# Side-chain choices in a minibinder against a TAL effector

The target is a TAL effector repeat-containing protein from Xanthomonas oryzae, possibly a single domain of it, and the binder is a 74-residue minibinder.

Target sequence: GKQALETVQRLLPVLCQDHGLIPDQVVAIASNIGGKQALETVQRLLPVLCQDHGLTPDQVVAIANNNGGKQALETVQRLLPVLCQDHGLIPDQVVAIASNIGGKQALETV

Starting binder: DEIQELVEEASRIVQREGPDAGPFEFKFLFQGIILIAVREARRRGLSVAEVERLVAARLGRDFEEHVRAVAARQ

A model of the two together, with the target as the first chain:
Amino acid sequence: GKQALETVQRLLPVLCQDHGLIPDQVVAIASNIGGKQALETVQRLLPVLCQDHGLTPDQVVAIANNNGGKQALETVQRLLPVLCQDHGLIPDQVVAIASNIGGKQALETV
Amino acid sequence: DEIQELVEEASRIVQREGPDAGPFEFKFLFQGIILIAVREARRRGLSVAEVERLVAARLGRDFEEHVRAVAARQ
Repeated sequence: GKQALETVQRLLPVLCQDHGLIPDQVVAIASNIGGKQALETVQRLLPVLCQDHGLTPDQVVAIANNNGGKQALETVQRLLPVLCQDHGLIPDQVVAIASNIGGKQALETV
Repeated sequence: DEIQELVEEASRIVQREGPDAGPFEFKFLFQGIILIAVREARRRGLSVAEVERLVAARLGRDFEEHVRAVAARQ
């Protein structure tokens, strides 16, 4: 919608030039329900997730490209150290969990 | 028995990491703990299917207890 287009126009330069995303990735994230919030969360958390937690920008996009992308990104930031550092999972496994739970089919109810 | 040890360890992780988790974070933790238990089952040569089933059942009960405990604090 219009709000998604305005968010893409504002954030595309920063996300592509400063963080290495391609325009198709930005548009995909913006197209989800809550895509504005997911894009803003990518801008905020991508440095931490990549620099401090070892994710790639493509992995961050995979987490963000869901209707619950903001919540999934914030959960990964908090729980990735627990699952990886304390219990020996690898980041790919954590990304897979986050992408599945945060997907367009993800449910907030059990 | 070794399977029961993995089930109890899974529950201990939930009890340690889950008290302040919201529903989304709890489901995230739940799936991560199942992966941890499955990895350990493979390493020990245990039935992956049985470990996964029993861990999921136990974590489901732990989740119900978590929901009730949160409701009681309100």

Every structure and binding outcome described here comes from prediction, and none has been measured.

The site is a largely hydrophobic face of the target. Its helices supply V76, L79, V82, L83, V94, I97, A98 and I101, along with the more polar Q71, T75, R78, H87 and Q93. Target loops add G88, L89, L107, T109 and V110.

The binder meets this face mainly through helix 2, with further contacts from helices 1 and 3. Each trial is compared with the reference, the best design up to that point, which is initially the starting binder.

## 1. Q31E

Binder Q31, in helix 2, rests against target I101. Changing it to glutamate is predicted to diminish binding. The variant's placement on the target is uncertain, so its contacts cannot be read. Glutamate is shaped much like glutamine, which suggests that the cost comes from bringing a negative charge up to a hydrophobic surface.

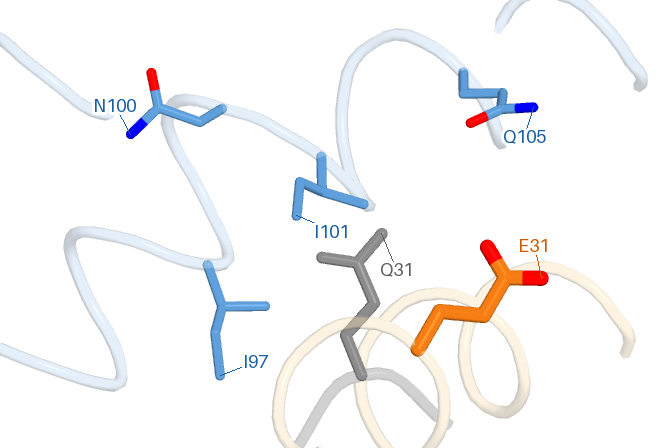
Binder Q31E with target I97, N100, I101 and Q105, showing the old side chain in gray, the new one in orange and target residues in blue. Each close-up shows one of several predicted models, with close polar atoms joined by dashes; a bond that most other predictions lack is treated as absent in the text.

## 2. I36V

Binder I36, further along helix 2, touches target H87 and L89. When valine shortens it by one carbon, predicted affinity increases greatly, and the variant becomes the reference.

V36 keeps the contact with target L89, while binder I33 now meets target H87. Binder R16 loses its hydrogen bond to that histidine, and binder F24 loses contact with target G102. The smaller side chain plausibly relieves crowding and lets the helix settle more comfortably.

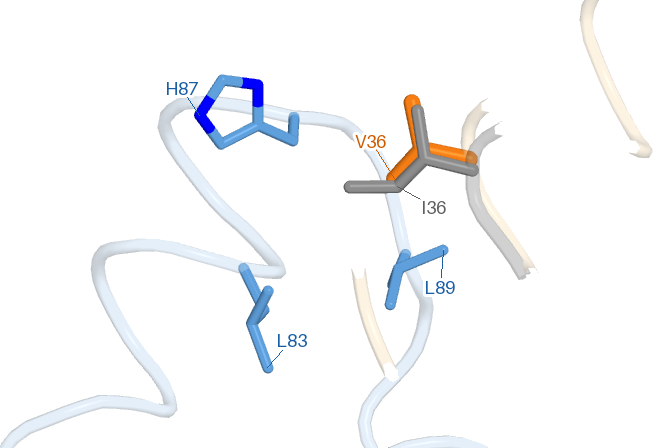
Binder I36V beside target L83, H87 and L89.

## 3. E17Y

In helix 1, binder E17 lies against target V82 and close to the like charge of target D86. A tyrosine here is expected to hurt. Y17 still touches target V82 and the charge repulsion is gone, so the contacts do not explain the result. E17 stays.

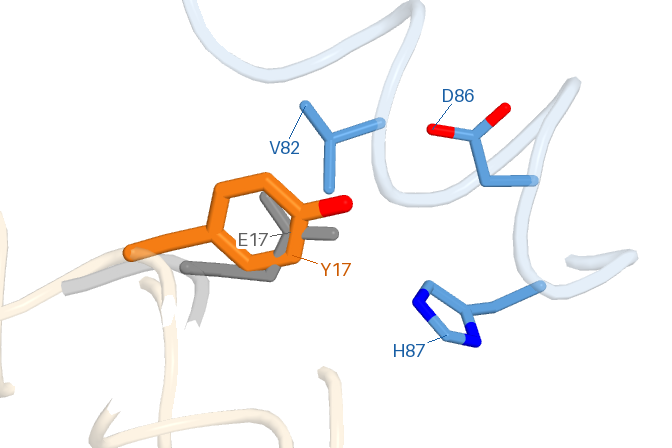
Binder E17Y with target V82, D86 and H87.

## 4. F28Y

Binder F28 projects from helix 2 into a pocket lined by target T75, V76, L79, L83, V94, I97, A98 and I101. Tyrosine adds a hydroxyl to its ring. The substitution is predicted to be severely damaging, and the binder can no longer be placed reliably. A buried hydroxyl needs both room and a hydrogen-bond partner, and this mostly nonpolar pocket probably offers neither.

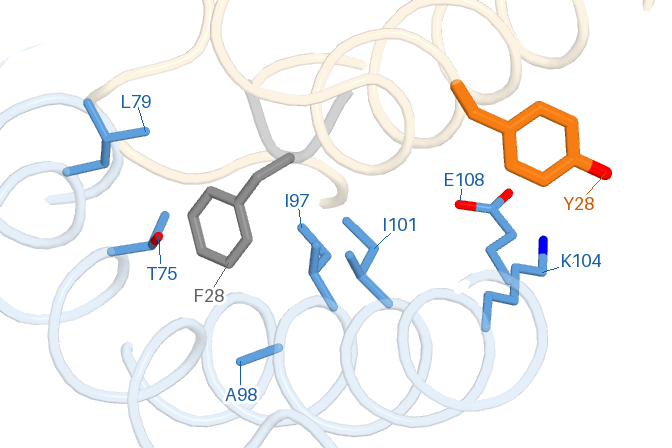
Binder F28Y, laid onto the earlier design's pose, with target T75, L79, I97, A98, I101, K104 and E108.

## 5. L35P

Binder L35, in helix 2, contacts target I97. With proline in its place, predicted affinity decreases sharply, and no dependable bound arrangement emerges. Proline cannot donate the backbone hydrogen bond that a helix requires, so it likely distorts the main binding helix as well as removing leucine's fit.

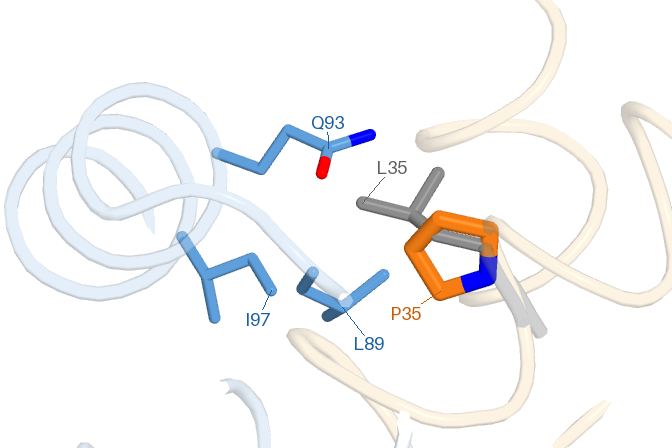
Binder L35P, superimposed on the earlier design's pose, with target L89, Q93 and I97.

## 6. V36H

Binder V36 sits against target L89. Exchanging it for histidine is expected to hurt badly. The modelled complex is too uncertain to assign contacts. Both isoleucine and the bulky, polar histidine fare much worse than valine, consistent with a tight space that suits a small hydrophobic group.

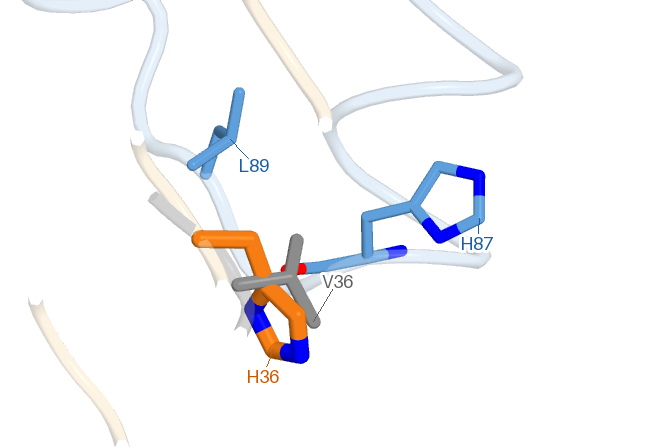
Binder V36H next to target H87 and L89.

## 7. F28I

Isoleucine replaces binder F28, whose ring fills the hydrophobic pocket between the target helices. This is predicted to diminish binding.

I28 still touches target T75, L79, I97 and A98 but no longer reaches V76, L83, V94 or I101. Elsewhere, binder E17 gains a backbone hydrogen bond with target R78, and binder F24 parts from target T75. Hydrophobic character alone appears insufficient when the side chain leaves part of the pocket empty.

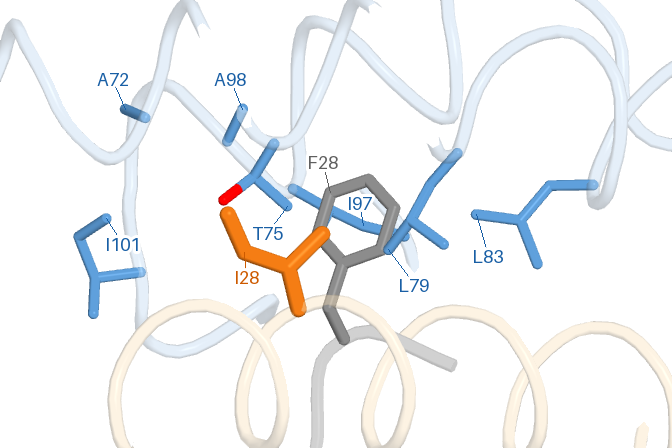
Binder F28I among target A72, T75, L79, L83, I97, A98 and I101.

## 8. R16L

In the reference, binder R16 of helix 1 only grazes target H87. Leucine is predicted to be tolerated, with binding about unchanged. L16 makes no persistent contact with the target, which suggests that this position now contributes little. The reference keeps R16.

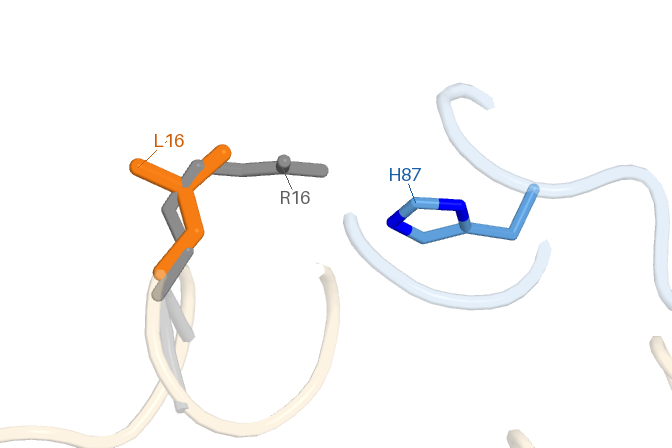
Binder R16L with target H87.

## 9. F30A

Binder F30 belongs to helix 2 but has no consistent contact with the target. Cutting it back to alanine is predicted to be advantageous, and A30 joins V36 in the reference.

A30 lightly brushes target V110, and binder E17 gains a hydrogen bond to target H87. Alanine favors helical structure, and removing the large ring may also let the binder seat itself better. The benefit could therefore be mostly indirect.

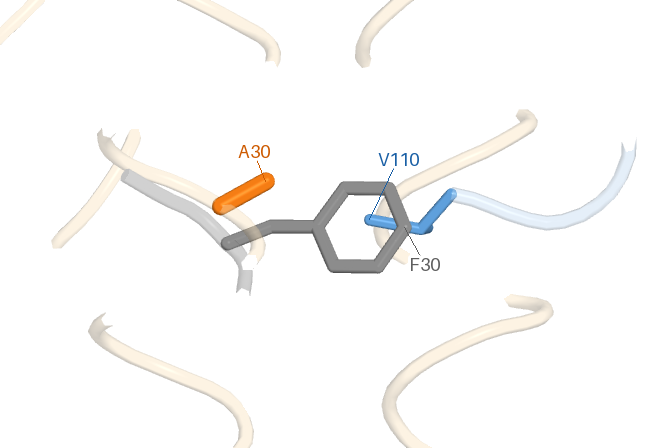
Binder F30A with target V110.

## 10. F28V

Binder F28, still spanning the pocket from target V76 and L83 to I97 and I101, is changed to valine. Predicted affinity decreases steeply, and the binder's position becomes ill defined. Valine is smaller even than isoleucine and presumably leaves a larger cavity. Taken with the tyrosine result, this points to a pocket that needs a side chain both large and nonpolar.

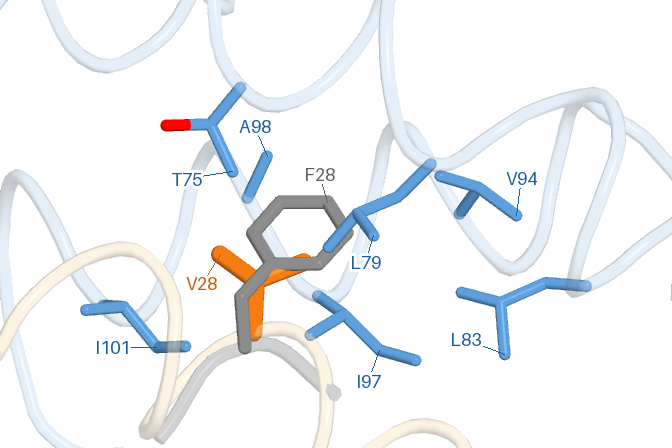
Binder F28V among target T75, L79, L83, V94, I97, A98 and I101.

## 11. L59Y

Binder L59, in helix 3, makes only glancing contact with target V110. Tyrosine here is predicted to be highly damaging.

Y59 has no lasting target contact. Binder V36 gains contact with target H87, while binder E17 loses its hydrogen bond to it. These shifts hardly account for so large an effect, though the bigger ring might disturb the packing of the binder's own helices.

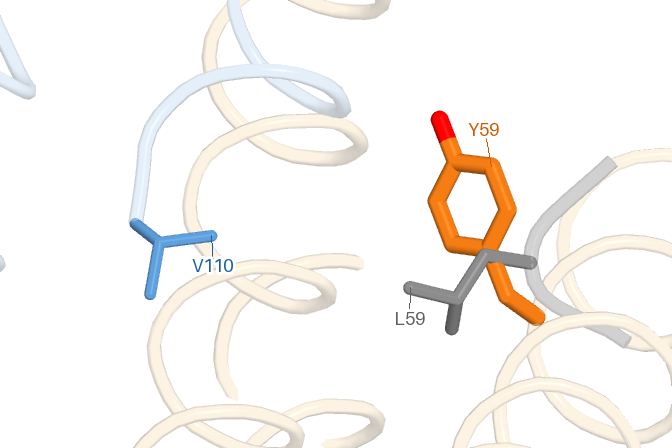
Binder L59Y with target V110.

## 12. H66Y

Binder H66, also in helix 3, does not engage the target in any regular way. Converting it to tyrosine is expected to hurt. Y66 also stays off the target, yet binder E17 loses both its contact with target V82 and its hydrogen bond to target H87. The substitution may act at a distance by shifting how helix 1 is presented.

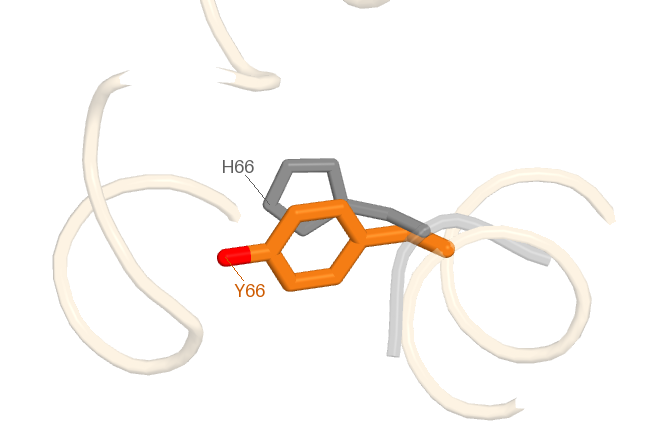
Binder H66Y, with no target residue near enough to be drawn.

## 13. I34Q

Binder I34, in helix 2, just skims target V110. With glutamine, predicted affinity is about the same, and the reference is retained. Q34 forms no stable target contact. The original contact is apparently too marginal for the loss of a hydrophobic side chain to matter.

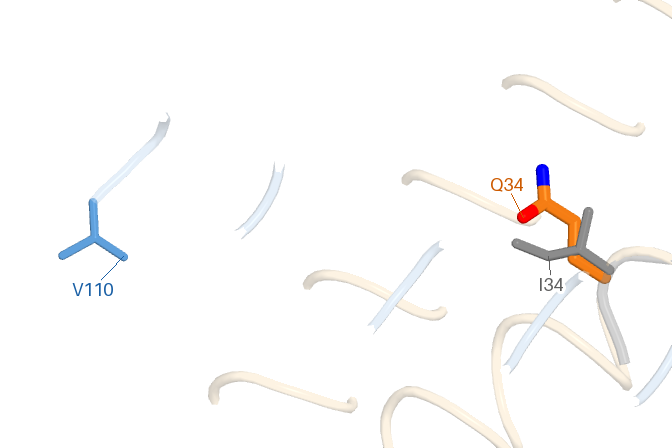
Binder I34Q with target V110.

## 14. L35I

In the current reference, binder L35 touches target L89, Q93 and I97. Its isomer isoleucine is predicted to diminish binding greatly.

I35 touches the same target residues, but the interface changes elsewhere. Binder L29 gains target L79, binder I13 loses target H87, and binder E17 moves away from target V82 and D86. Isoleucine branches closer to the backbone than leucine does, which may tilt the binder and draw helix 1 off the target. Keeping the same neighbors does not guarantee the same fit.

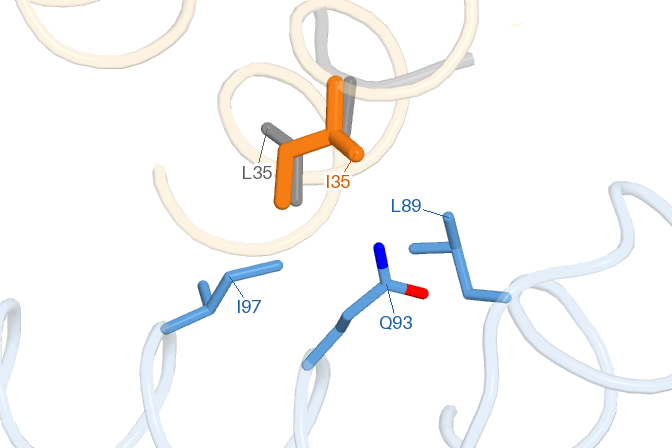
Binder L35I beside target L89, Q93 and I97.

## 15. A21L

Binder A21 lies in the loop between helices 1 and 2, without a settled target contact. Extending it to leucine is predicted to boost binding, and the substitution is carried into the reference.

L21 reaches target R78 and L79, while binder E17 shifts its packing from target V82 to H87. Leucine probably enlarges the hydrophobic interface by covering target L79 and the nonpolar stem of R78.

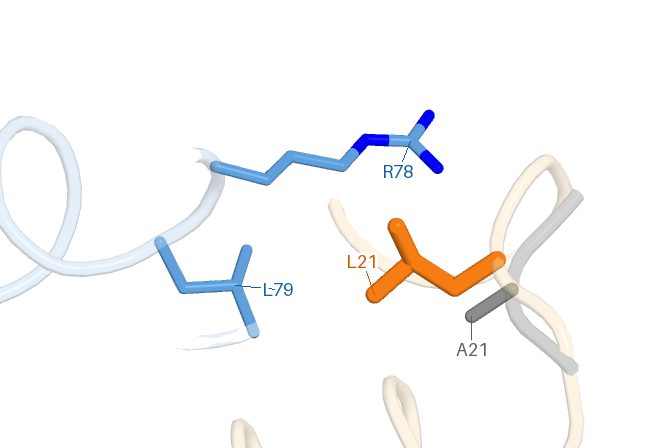
Binder A21L with target R78 and L79.

## 16. Q31S

Binder Q31 now lies against target I97 and forms a hydrogen bond to target T109. Serine is predicted to be tolerated, with no clear gain or loss, so Q31 stays.

S31 keeps the contact with target I97 without the hydrogen bond, and binder F63 picks up target L107. Either that bond is worth little or the new contact offsets it. Set beside Q31E, the result suggests that charge matters more than length here.

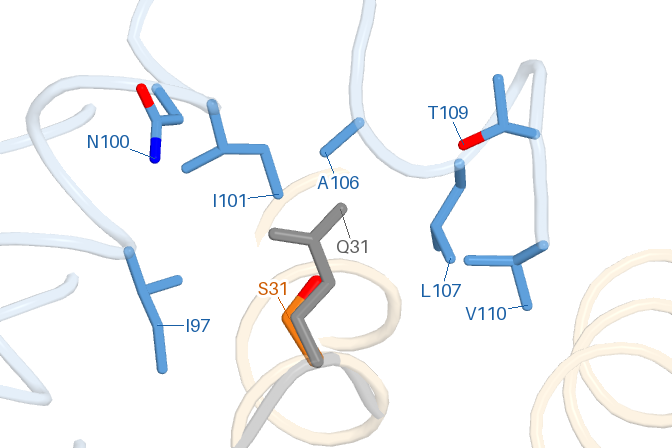
Binder Q31S with target I97, N100, I101, A106, L107, T109 and V110.

## 17. L21V

Binder L21, which leans on target R78 and L79, is shortened to valine. Predicted affinity decreases, and the reference keeps leucine.

V21 scarcely reaches target R78 and loses L79. Binder E17 moves its packing from target H87 back to V82, and binder E25 no longer nestles against target R78. Since alanine and valine both trail leucine, reach is the likely requirement.

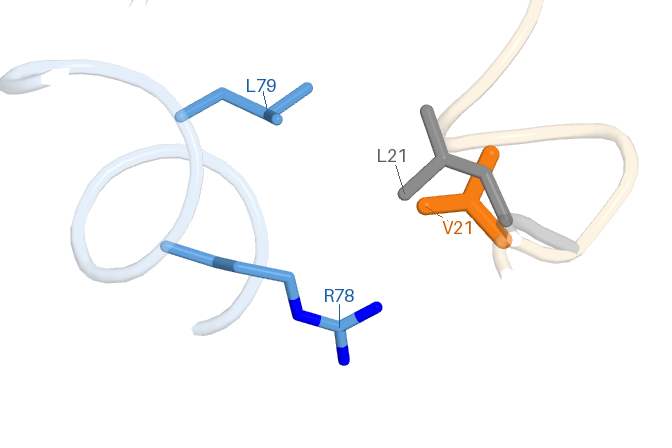
Binder L21V with target R78 and L79.

## The final design

The best design of the series carries A21L+F30A+I36V. It is predicted to bind far better than the starting binder, and its interface is modelled with confidence.

Final binder: DEIQELVEEASRIVQREGPDLGPFEFKFLAQGIILVAVREARRRGLSVAEVERLVAARLGRDFEEHVRAVAARQ

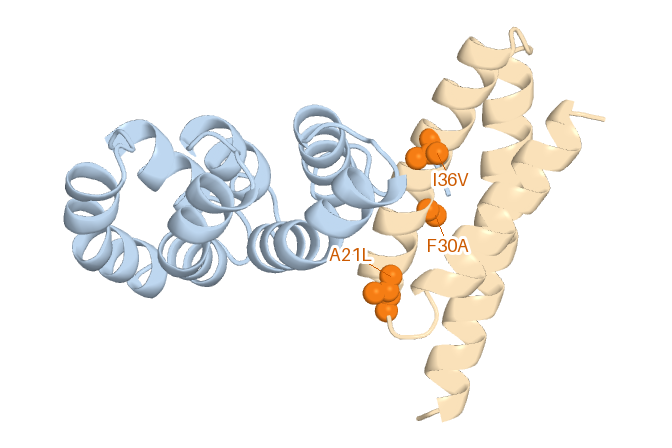
The whole final complex, with the target in pale blue, the binder in pale orange and the side chains that differ from the start as orange spheres.

## What this target wants from a binder

The predictions favor a helix whose hydrophobic side chains closely match the target's surface. Binder F28 fills the central pocket, L35 lies against target I97, and the compact V36 fits beside target L89. They also favor a leucine at binder position 21, long enough to reach target R78 and L79, and alanine over phenylalanine at position 30.

Polar contacts border this core in the model. Binder E17 forms a hydrogen bond to target H87, binder E25 a salt bridge with target R78, and binder R39 hydrogen bonds to the backbone of target H87 and G88. Binder F24 adds a broad contact with target Q71, A72, T75 and I101. Of these binder residues only E17 is varied, so the importance of the others is untested.

The predictions argue against a hydroxyl or a smaller side chain at binder position 28, proline or isoleucine at 35, extra bulk at 36, a short side chain at 21, and a negative charge at 31. They also disfavor tyrosine at 17, 59 and 66, although the last two have little or no target contact. They leave more freedom at 16 and 34, and allow a smaller neutral residue at 31.